# Mutating an antibody Fv against a four helix bundle protein

The target is a four helix bundle protein from the Patescibacteria group.

Target sequence: MSFQSFRDMVVWQQSFDFAKCVYALVKNVPAEDRYGVASHLCRAAVAMPAQIAEGQRKRNKTEFVRHLNYANGNSAECETYLLLLQELYPKQDQEIQKLRETNTIIQKMLSSLIYTIEHPKQKDKTVQESKAEPVVVPVAA

Starting Fv, numbered sequentially along each chain: VH: QVQLVQSGGGLVKPGGSLRLSCAASGFTSDFAIDSWIRQAPGKGLEWVSDIFGNGSFAEYADFVKGRLTISRDNVKNSMYLHMNSLRVEDTAVYYCARLYSRPRVWGQGTLVTVSA VL: EIVMTQSPGTLSLSPGETATLSCRASQMVSSTLLAWYQQRRGQAPRLLIYGASTRATDTPDRFRGSGSGTDFILTISRLEPEDFAVYYCQYNKIPRPTFGQGTKLEIK

Predicted complex (target, then binder):
């Protein structure tokens, strides 16, 4: 039996769509430049949702945080590559800026989720310590 | 279950100001993402603003041009849209919504009319 | 900026018929972010379909969503009187979620 719980996560869905938008942007990069910064951007963009999914699938808070931090690192890589592409391709400036806005929001969602996992609410320290509750993550409808 | 109940709105002259309120009842999180969506009479739905990160970060549609400010009070579970320098084109029903949660929730809408 | 374009603008049909509503994105979007809303006159929008094809709670099974990439379809079988309303597709991206301009389904 397989569960698709990471596919219900808002941050995964937004990261997955972000990766598709990155691929659409890269099609506007000249073919001779697609194997440099643009290919590095694609790799980093795909890694974001992949790391979120891997971390969630392990169903362990420590591992989840580790992979969310990897996803956040890939977000920083995306920011770096998008900034460079803005300098190289001024005609793509507005589209790249919109991707950078989305990337920034995803980074903030990852940071908030990591904080929530690392700082459970005071009532999560219950007298029934044998009853482990999974981390509650935002779920898109 | 979350319900969004709106208040505020009304008739105002061009250049005037209003504050729209949206109160969440039921369980909510300090990290909820809340939205304002508007609908001019006879027109479609148009995104206005989102608020994130415990109320510390917001994004706005280009047409607001610094005239609208979104804020959130997590103690009261309430969100506000502070509207300034209103124009006739801002006449619309304004909805608060949670578009990034399950279930998605919409308020009942608040009419803002801007006319001389 | 991704534009969601709906067609037709108005669709006139009788109860019992099947409506087919189209939504086209200006570039590829993830189906996981594609939603359909119904708005009856004087009411707030109501979520019908999310993830392109998943019915929301209380959405009758006569409502079916399909499509991927840039082309999405809402099909409403065996139209009931209450189905005559305006329908919006939505690309639920953060920031700047985008709505289509709407399709009005009106009784012939």
């Amino acid at each position: 039996m397989s569960f698709q719980s990471f596919r219900d996560m808002v941050v995964w869905q937004q990261s997955f769509d972000f990766a598709k938008c990155v691929y659409a942007l890269v099609k506007n990069v000249p073919a001779e430049d697609r194997y440099g910064v643009a290919s590095h951007l694609c790799r980093a963009a795909v890694a974001m949702p992949a790391q979120i999914a891997e971390g969630q699938r392990k169903r362990n808070k420590t591992e989840f945080v580790r992979h969310l931090n990897y996803a956040n690192g890939n977000s920083a890589e995306c920011e770096t590559y998008l900034l460079l592409l803005q300098e190289l391709y001024p005609k793509q400036d507005q589209e790249i800026q919109k991707l950078r806005e989305t990337n920034t929001i995803i980074q903030k969602m990852l940071s908030s989720l990591i904080y929530t996992i690392e700082h459970p609410k005071q009532k999560d320290k219950t007298v029934q310590e044998s009853k482990a509750e999974p981390v509650v993550v935002p779920v898109a409808a | 279950q979350v319900q969004l109940v709106q208040s505020g709105g009304g008739l105002v002259k061009p250049g005037g100001s209003l504050r729209l309120s949206c109160a969440a009842s039921g369980f909510t999180s300090d990290f909820a993402i809340d939205s304002w969506i508007r609908q001019a009479p006879g027109k479609g739905l148009e995104w206005v603003s989102d608020i994130f990160g415990n109320g510390s970060f917001a994004e706005y549609a280009d047409f607001v041009k610094g005239r609208l400010t979104i804020s959130r009070d997590n103690v009261k579970n309430s969100m506000y849209l502070h509207m300034n320098s209103l124009r006739v084109e801002d006449t619309a029903v304004y909805y608060c919504a949670r578009l990034y949660s399950r279930p998605r929730v919409w308020g009942q809408g608040t009419l803002v009319t801007v006319s001389a | 900026e991704i534009v969601m374009t709906q067609s037709p603008g108005t669709l006139s049909l009788s109860p019992g018929e099947t409506a087919t509503l189209s939504c086209r994105a200006s570039q590829m979007v993830s189906s996981t972010l594609l939603a359909w809303y119904q708005q009856r006159r004087g009411q707030a929008p109501r979520l019908l379909i999310y993830g392109a094809s998943t019915r929301a709670t209380d959405t009758p099974d006569r409502f079916r969503g399909s499509g991927s990439g840039t082309d999405f379809i809402l099909t409403i079988s065996r139209l009931e009187p209450e189905d005559f309303a305006v329908y919006y597709c939505q690309y639920n991206k953060i920031p700047r979620p985008t709505f289509g301009q709407g399709t009005k389904l009106e009784i012939k």

Nothing here is measured in a laboratory: every structure and every change in binding is a computer prediction.

## Light K93S and P95N

Light K93 hydrogen-bonds to target T102, and light P95 rests against target E101 and I105. What happens when these CDR-L3 residues become serine and asparagine?

Prediction: The mutant is predicted to bind far worse and cannot be reliably placed on the target. Shortening the lysine and removing the rigid proline may cost both contacts and loop shape. The starting design remains the template.

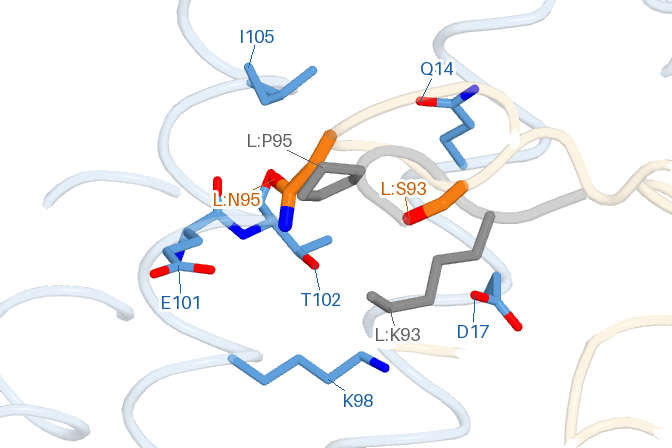
Light K93S and P95N, with old side chains gray and new ones orange, near target E101, T102 and I105 in blue. In every panel, a dashed line is a polar contact in that particular model; a bond that most other predictions lack is treated as absent in the text.

## Heavy T28D and light V29I

Heavy T28 has no lasting contact, while light V29 grazes target D17 and K20. What do an added charge and a slightly longer side chain do?

Prediction: This is a predicted gain, and the mutant becomes the template. The light I29 backbone hydrogen-bonds to target K20, while heavy D28 stays unengaged. The Fv shifts, and heavy R102 and R104 lose contacts with target A141. Better seating of CDR-L1 may contribute, though neither mutation is tested alone.

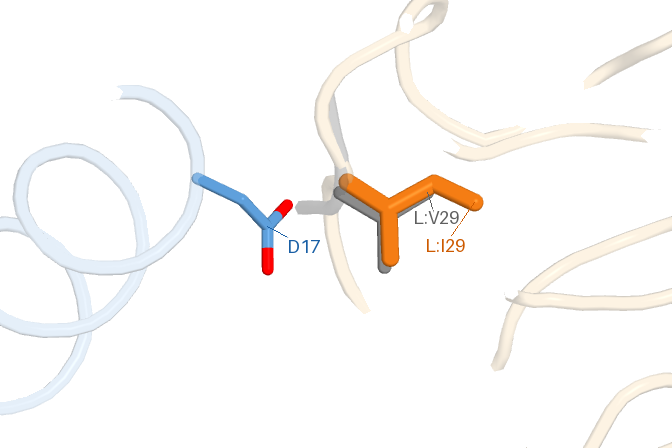
Light V29I beside target D17.

## Light I29T and P95L

Light I29 makes that backbone bond to target K20, and light P95 lies by target I105. Can threonine and leucine stand in?

Prediction: The pair is predicted to be very damaging, leaving no dependable binding orientation. Both mutants lacking this proline fare badly, which suggests that its ring shapes CDR-L3, although each carries another mutation.

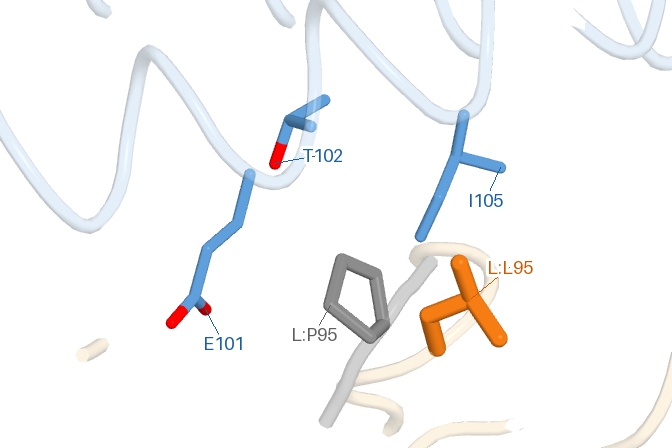
Light P95L, overlaid on the template's pose, with target E101, T102 and I105.

## Heavy F57W, light I29L and I94D

Heavy F57 lies against target I105 and K108, and light I29 bonds to target K20. Light I94 nestles among target Q14, I105 and M109, its backbone bonding to Q14 and T102. How do a larger ring, an isomer and an acid fare?

Prediction: The predicted loss is large, and the placement is uncertain. A likely cause is light D94, since burying a charge beside hydrophobic side chains is costly.

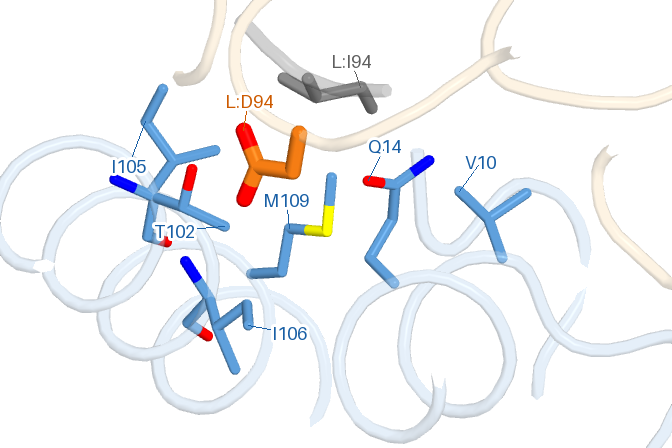
Light I94D, overlaid on the template's pose, with target Q14, I105 and M109.

## Heavy S29Y and light Y91H

Heavy S29 has no stable partner, whereas light Y91 touches and hydrogen-bonds to target D17. What if one position gains a tyrosine and the other gives one up?

Prediction: The mutant is predicted to bind worse. Light H91 loses the contact, and heavy Y29 only brushes target K61. In the shifted pose, CDR-L1 loses its backbone bonds to target D17 and K20. New contacts, including a salt bridge from light K93 to target D17, apparently cannot compensate.

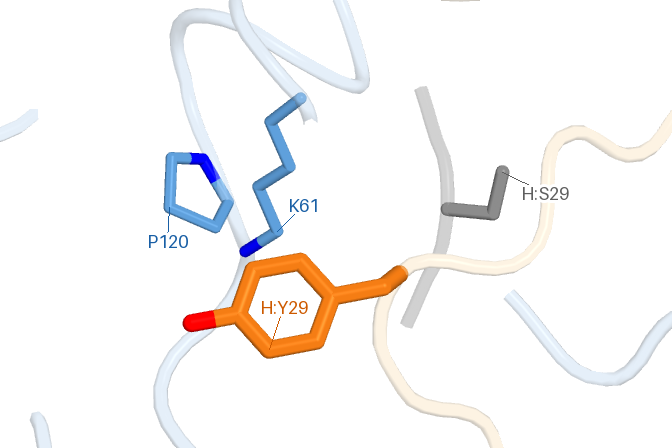
Heavy S29Y near target K61 and P120, with the template overlaid on the new pose.

## Heavy F52T, light Q27K and I94N

Heavy F52 touches target A141, light Q27 is unengaged, and light I94 sits against target Q14, I105 and M109. What follows from polar replacements at all three?

Prediction: They are predicted to be very harmful, and no reliable complex emerges. Even an uncharged polar residue may suit the hydrophobic surroundings of light 94 poorly, though losing the heavy F52 ring could also matter.

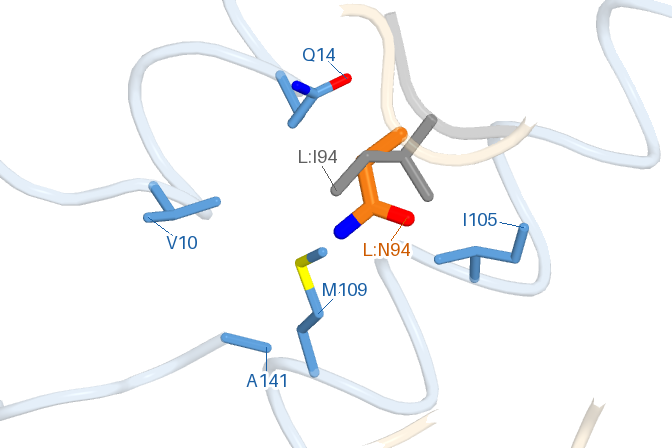
Light I94N, overlaid on the template's pose, with target Q14, I105 and M109.

## Heavy D30E, N54D and P103I

Heavy D30 forms a salt bridge with target K121, while heavy N54 and P103 lack steady partners. What comes of one mutation in each heavy CDR?

Prediction: Together they are predicted to be advantageous, and all enter the template. Heavy D54 hydrogen-bonds to target S112, heavy E30 skims target T116, and heavy I103 stays free. The Fv moves, bringing heavy F52 onto target M109 and parting heavy E59 from the like-charged target E101. These changes plausibly outweigh the contacts lost with target S112 (from heavy F31) and T102 (from light I94).

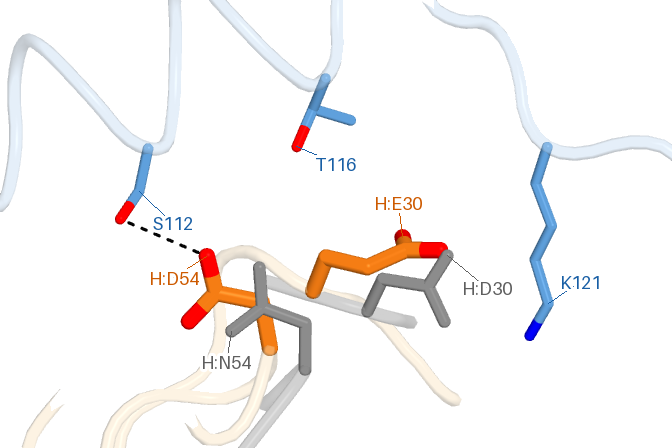
Heavy D30E and N54D near target S112, T116 and K121, with the template overlaid on the new pose.

## Heavy I33V, light T32I and I94V

Heavy I33 makes no steady contact, light T32 just reaches target W12 and Q13, and light I94 meets target Q14 and M109. How does exchanging these branched side chains play out?

Prediction: The mutant is predicted to bind better and becomes the template. Light I32 presses against target W12, Q13 and F16, light V94 keeps the isoleucine's contacts, and heavy V33 grazes target V10 and M109. As the pose adjusts, the heavy S101 backbone bonds to target Q13. Covering the aromatic patch with a nonpolar side chain is a likely contributor.

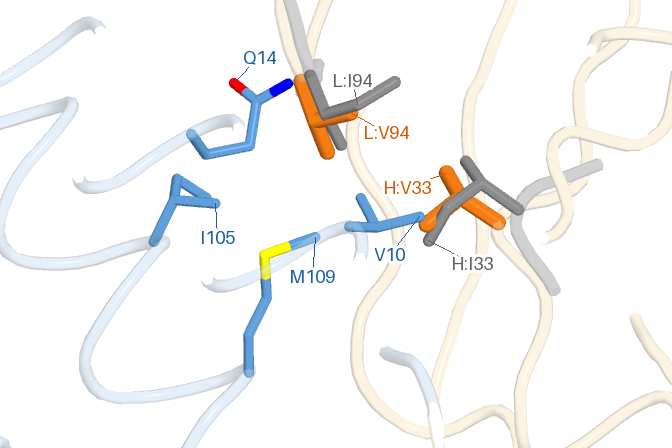
Light I94V and heavy I33V with target V10, Q14 and M109.

## Heavy F52Y, L99D and Y100N

Heavy F52 lies against target K108 and M109. In CDR-H3, heavy L99 meets target V10, and heavy Y100 meets target F3. How do more polar side chains do here?

Prediction: A large predicted loss follows. Heavy Y52 keeps only target M109, heavy D99 scarcely reaches target V10, and heavy N100 disengages. Heavy S101 gains contacts with target D8 but loses its bond to target Q13. CDR-H3 probably needs nonpolar surface here.

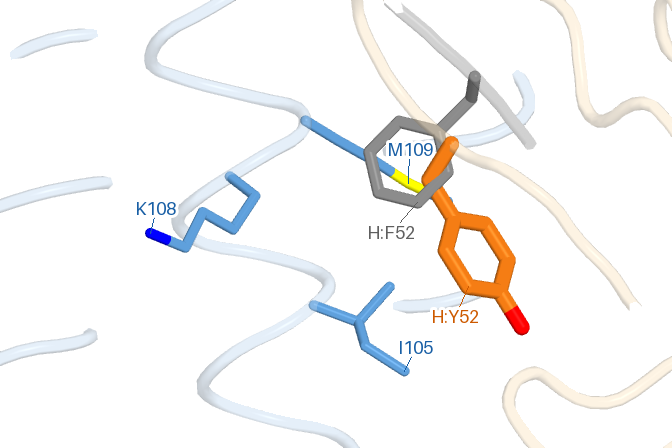
Heavy F52Y with target I105, K108 and M109.

## Heavy Y100F, S101E and light Y91F

Heavy Y100 and S101 touch target F3, and the serine also bonds to target D8 and Q13. Light Y91 bonds to target D17. What if both tyrosines lose their hydroxyls and the serine becomes an acid?

Prediction: The combination is predicted to be harmful. Heavy F100 loses its contact, light F91 cannot form the side-chain hydrogen bond, and heavy E101 sits against target D8. Charge repulsion and lost hydrogen bonds are both plausible causes.

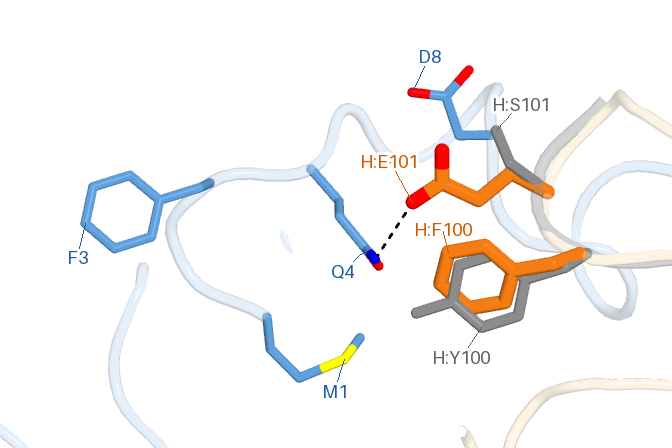
Heavy S101E and Y100F with target F3 and D8.

## Heavy F52I and L99Q

Heavy F52 covers target K108 and M109, and heavy L99 contacts target V10. Can isoleucine and glutamine do the same jobs?

Prediction: This mutant is predicted to bind worse. Heavy I52 retains only target M109, and heavy Q99 merely brushes target V10 and Q13. Thinner hydrophobic packing at either site could explain it.

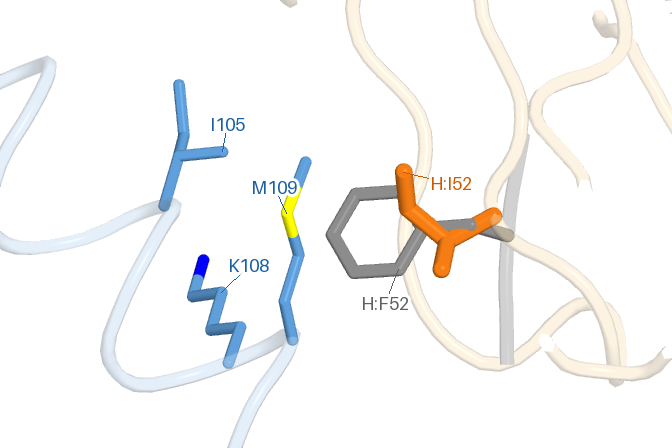
Heavy F52I with target I105, K108 and M109.

## Heavy F52W, F57W and S101E

Heavy F52 and F57 both touch target K108, with F52 also on target M109, while heavy S101 bonds to target D8 and Q13. What do larger rings bring alongside a glutamate?

Prediction: The result is a predicted loss. Heavy W52 meets target M109 and S112, and heavy W57 spreads over target I105, K108 and M109. However, heavy E101 again lacks the serine's bonds and crowds target D8, which may outweigh the broader packing.

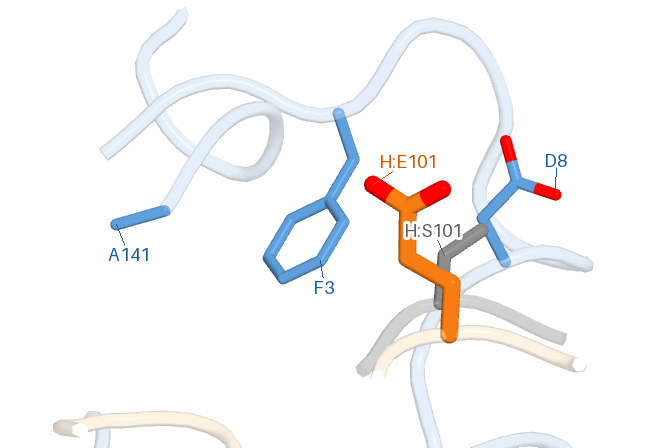
Heavy S101E with target F3 and D8.

## Heavy F31Y, light I29V and I32T

Heavy F31 touches target T116, light I29 bonds to target K20, and light I32 covers target W12, Q13 and F16. What if the ring gains a hydroxyl and both light residues revert?

Prediction: The set is predicted to be damaging. Heavy Y31 adds target L113 and light V29 keeps the backbone bond, but light T32 hardly reaches the aromatic patch. That lost packing seems the likeliest cause.

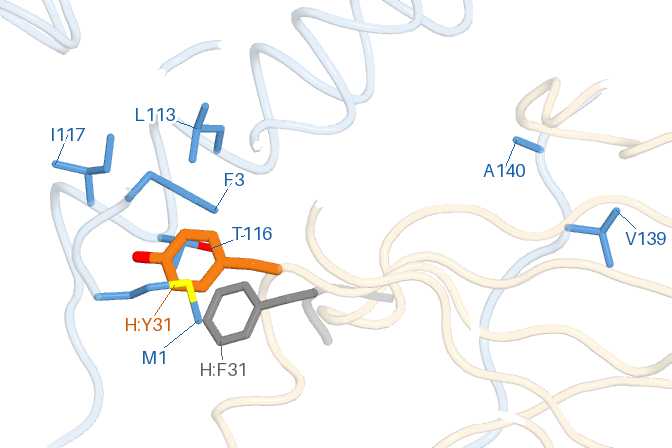
Heavy F31Y with target F3, L113 and T116.

## Light I29V, N92Q and R96S

Light I29 and N92 bond through their backbones to target K20 and Q14, respectively, and light R96 now has no steady partner. How much do their side chains matter?

Prediction: The mutations are predicted to be tolerated, with binding about level, and the template stays. Both bonds survive a shift in pose, presumably because they rely on main-chain atoms. Light S96 remains unengaged.

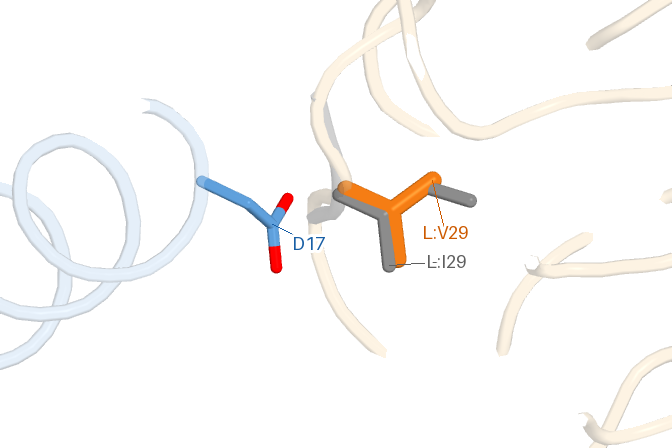
Light I29V beside target D17.

## Heavy F31L, Y100I and light M28Q

Heavy F31, heavy Y100 and light M28 rest on target T116, F3 and K20, respectively. What happens when the rings become aliphatic and the methionine becomes an amide?

Prediction: These mutations are predicted to be harmless but bring no gain, so they are not kept. Heavy L31 meets target S112 and L113, while heavy I100 and light Q28 make only glancing contacts. A new bond from heavy S101 to the target D8 backbone may offset the lost packing.

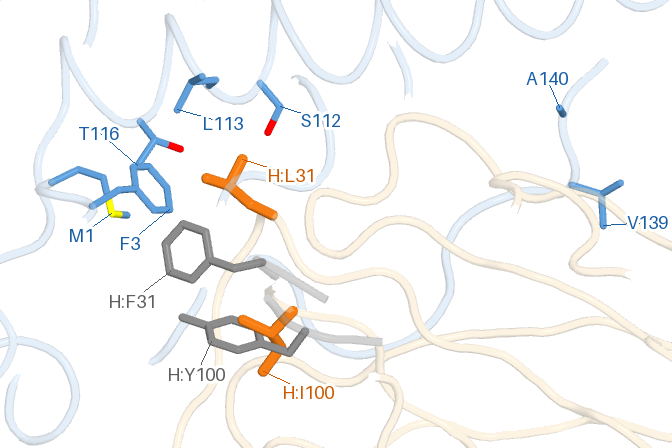
Heavy F31L and Y100I with target F3, S112, L113 and T116.

## Heavy F31Y and S101D

Heavy F31 contacts target T116, and heavy S101 touches target F3 and bonds to target D8 and Q13. How does tyrosine fare when paired with a shorter acid?

Prediction: The mutant is predicted to bind worse, although heavy Y31 adds target F3 and L113. Heavy D101 keeps the backbone bond to target Q13 but lies against target D8 without bonding. Neighbouring acids are again suspect, though a cost from the tyrosine cannot be excluded.

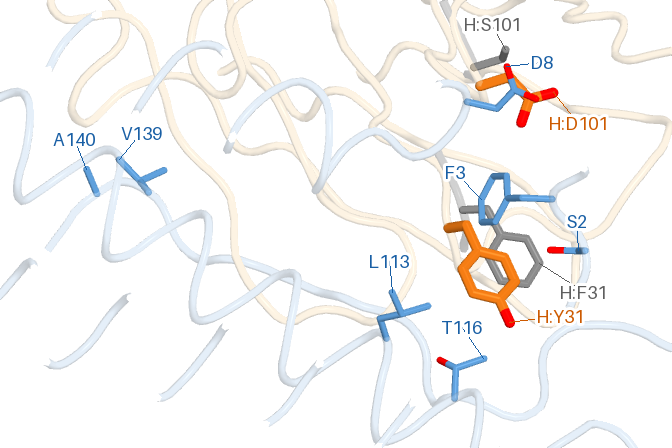
Heavy F31Y and S101D with target F3, D8, L113 and T116.

## The final design and what the target wants

The best design is the template carrying heavy T28D, D30E, I33V, N54D and P103I with light V29I, T32I and I94V. It is predicted to bind far better than the start.

Final sequence: VH: QVQLVQSGGGLVKPGGSLRLSCAASGFDSEFAVDSWIRQAPGKGLEWVSDIFGDGSFAEYADFVKGRLTISRDNVKNSMYLHMNSLRVEDTAVYYCARLYSRIRVWGQGTLVTVSA VL: EIVMTQSPGTLSLSPGETATLSCRASQMISSILLAWYQQRRGQAPRLLIYGASTRATDTPDRFRGSGSGTDFILTISRLEPEDFAVYYCQYNKVPRPTFGQGTKLEIK

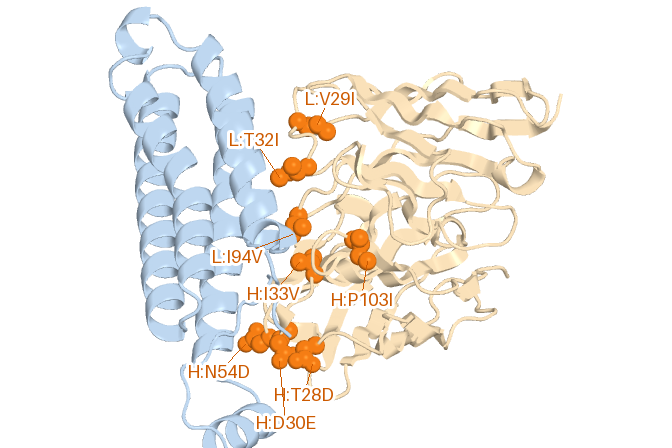
The final complex, with the target pale blue, the binder pale orange and the mutated side chains as orange spheres.

On the light chain, the predictions favor isoleucine at 32 against target W12 and F16, and valine or isoleucine at 94 against target M109. They also favor keeping light Y91 for its bond to target D17, and light K93 and P95 beside target T102 and I105. Light 29 and 92 bond through their backbones and accept some conservative changes.

On the heavy chain, they favor phenylalanines at 52 and 57 by target K108, leucine at 99 on target V10, and a small hydrogen-bond donor, serine, at 101 beside target D8. Heavy E30 and R102 add salt bridges to target K121 and D8, while heavy 31 and 100 accept aliphatic replacements.

Because the mutations come in groups, single-position lessons remain inferences. Still, the predictions argue against acids at heavy 101, polar residues at light 94 or heavy 99, and replacing light Y91 or P95.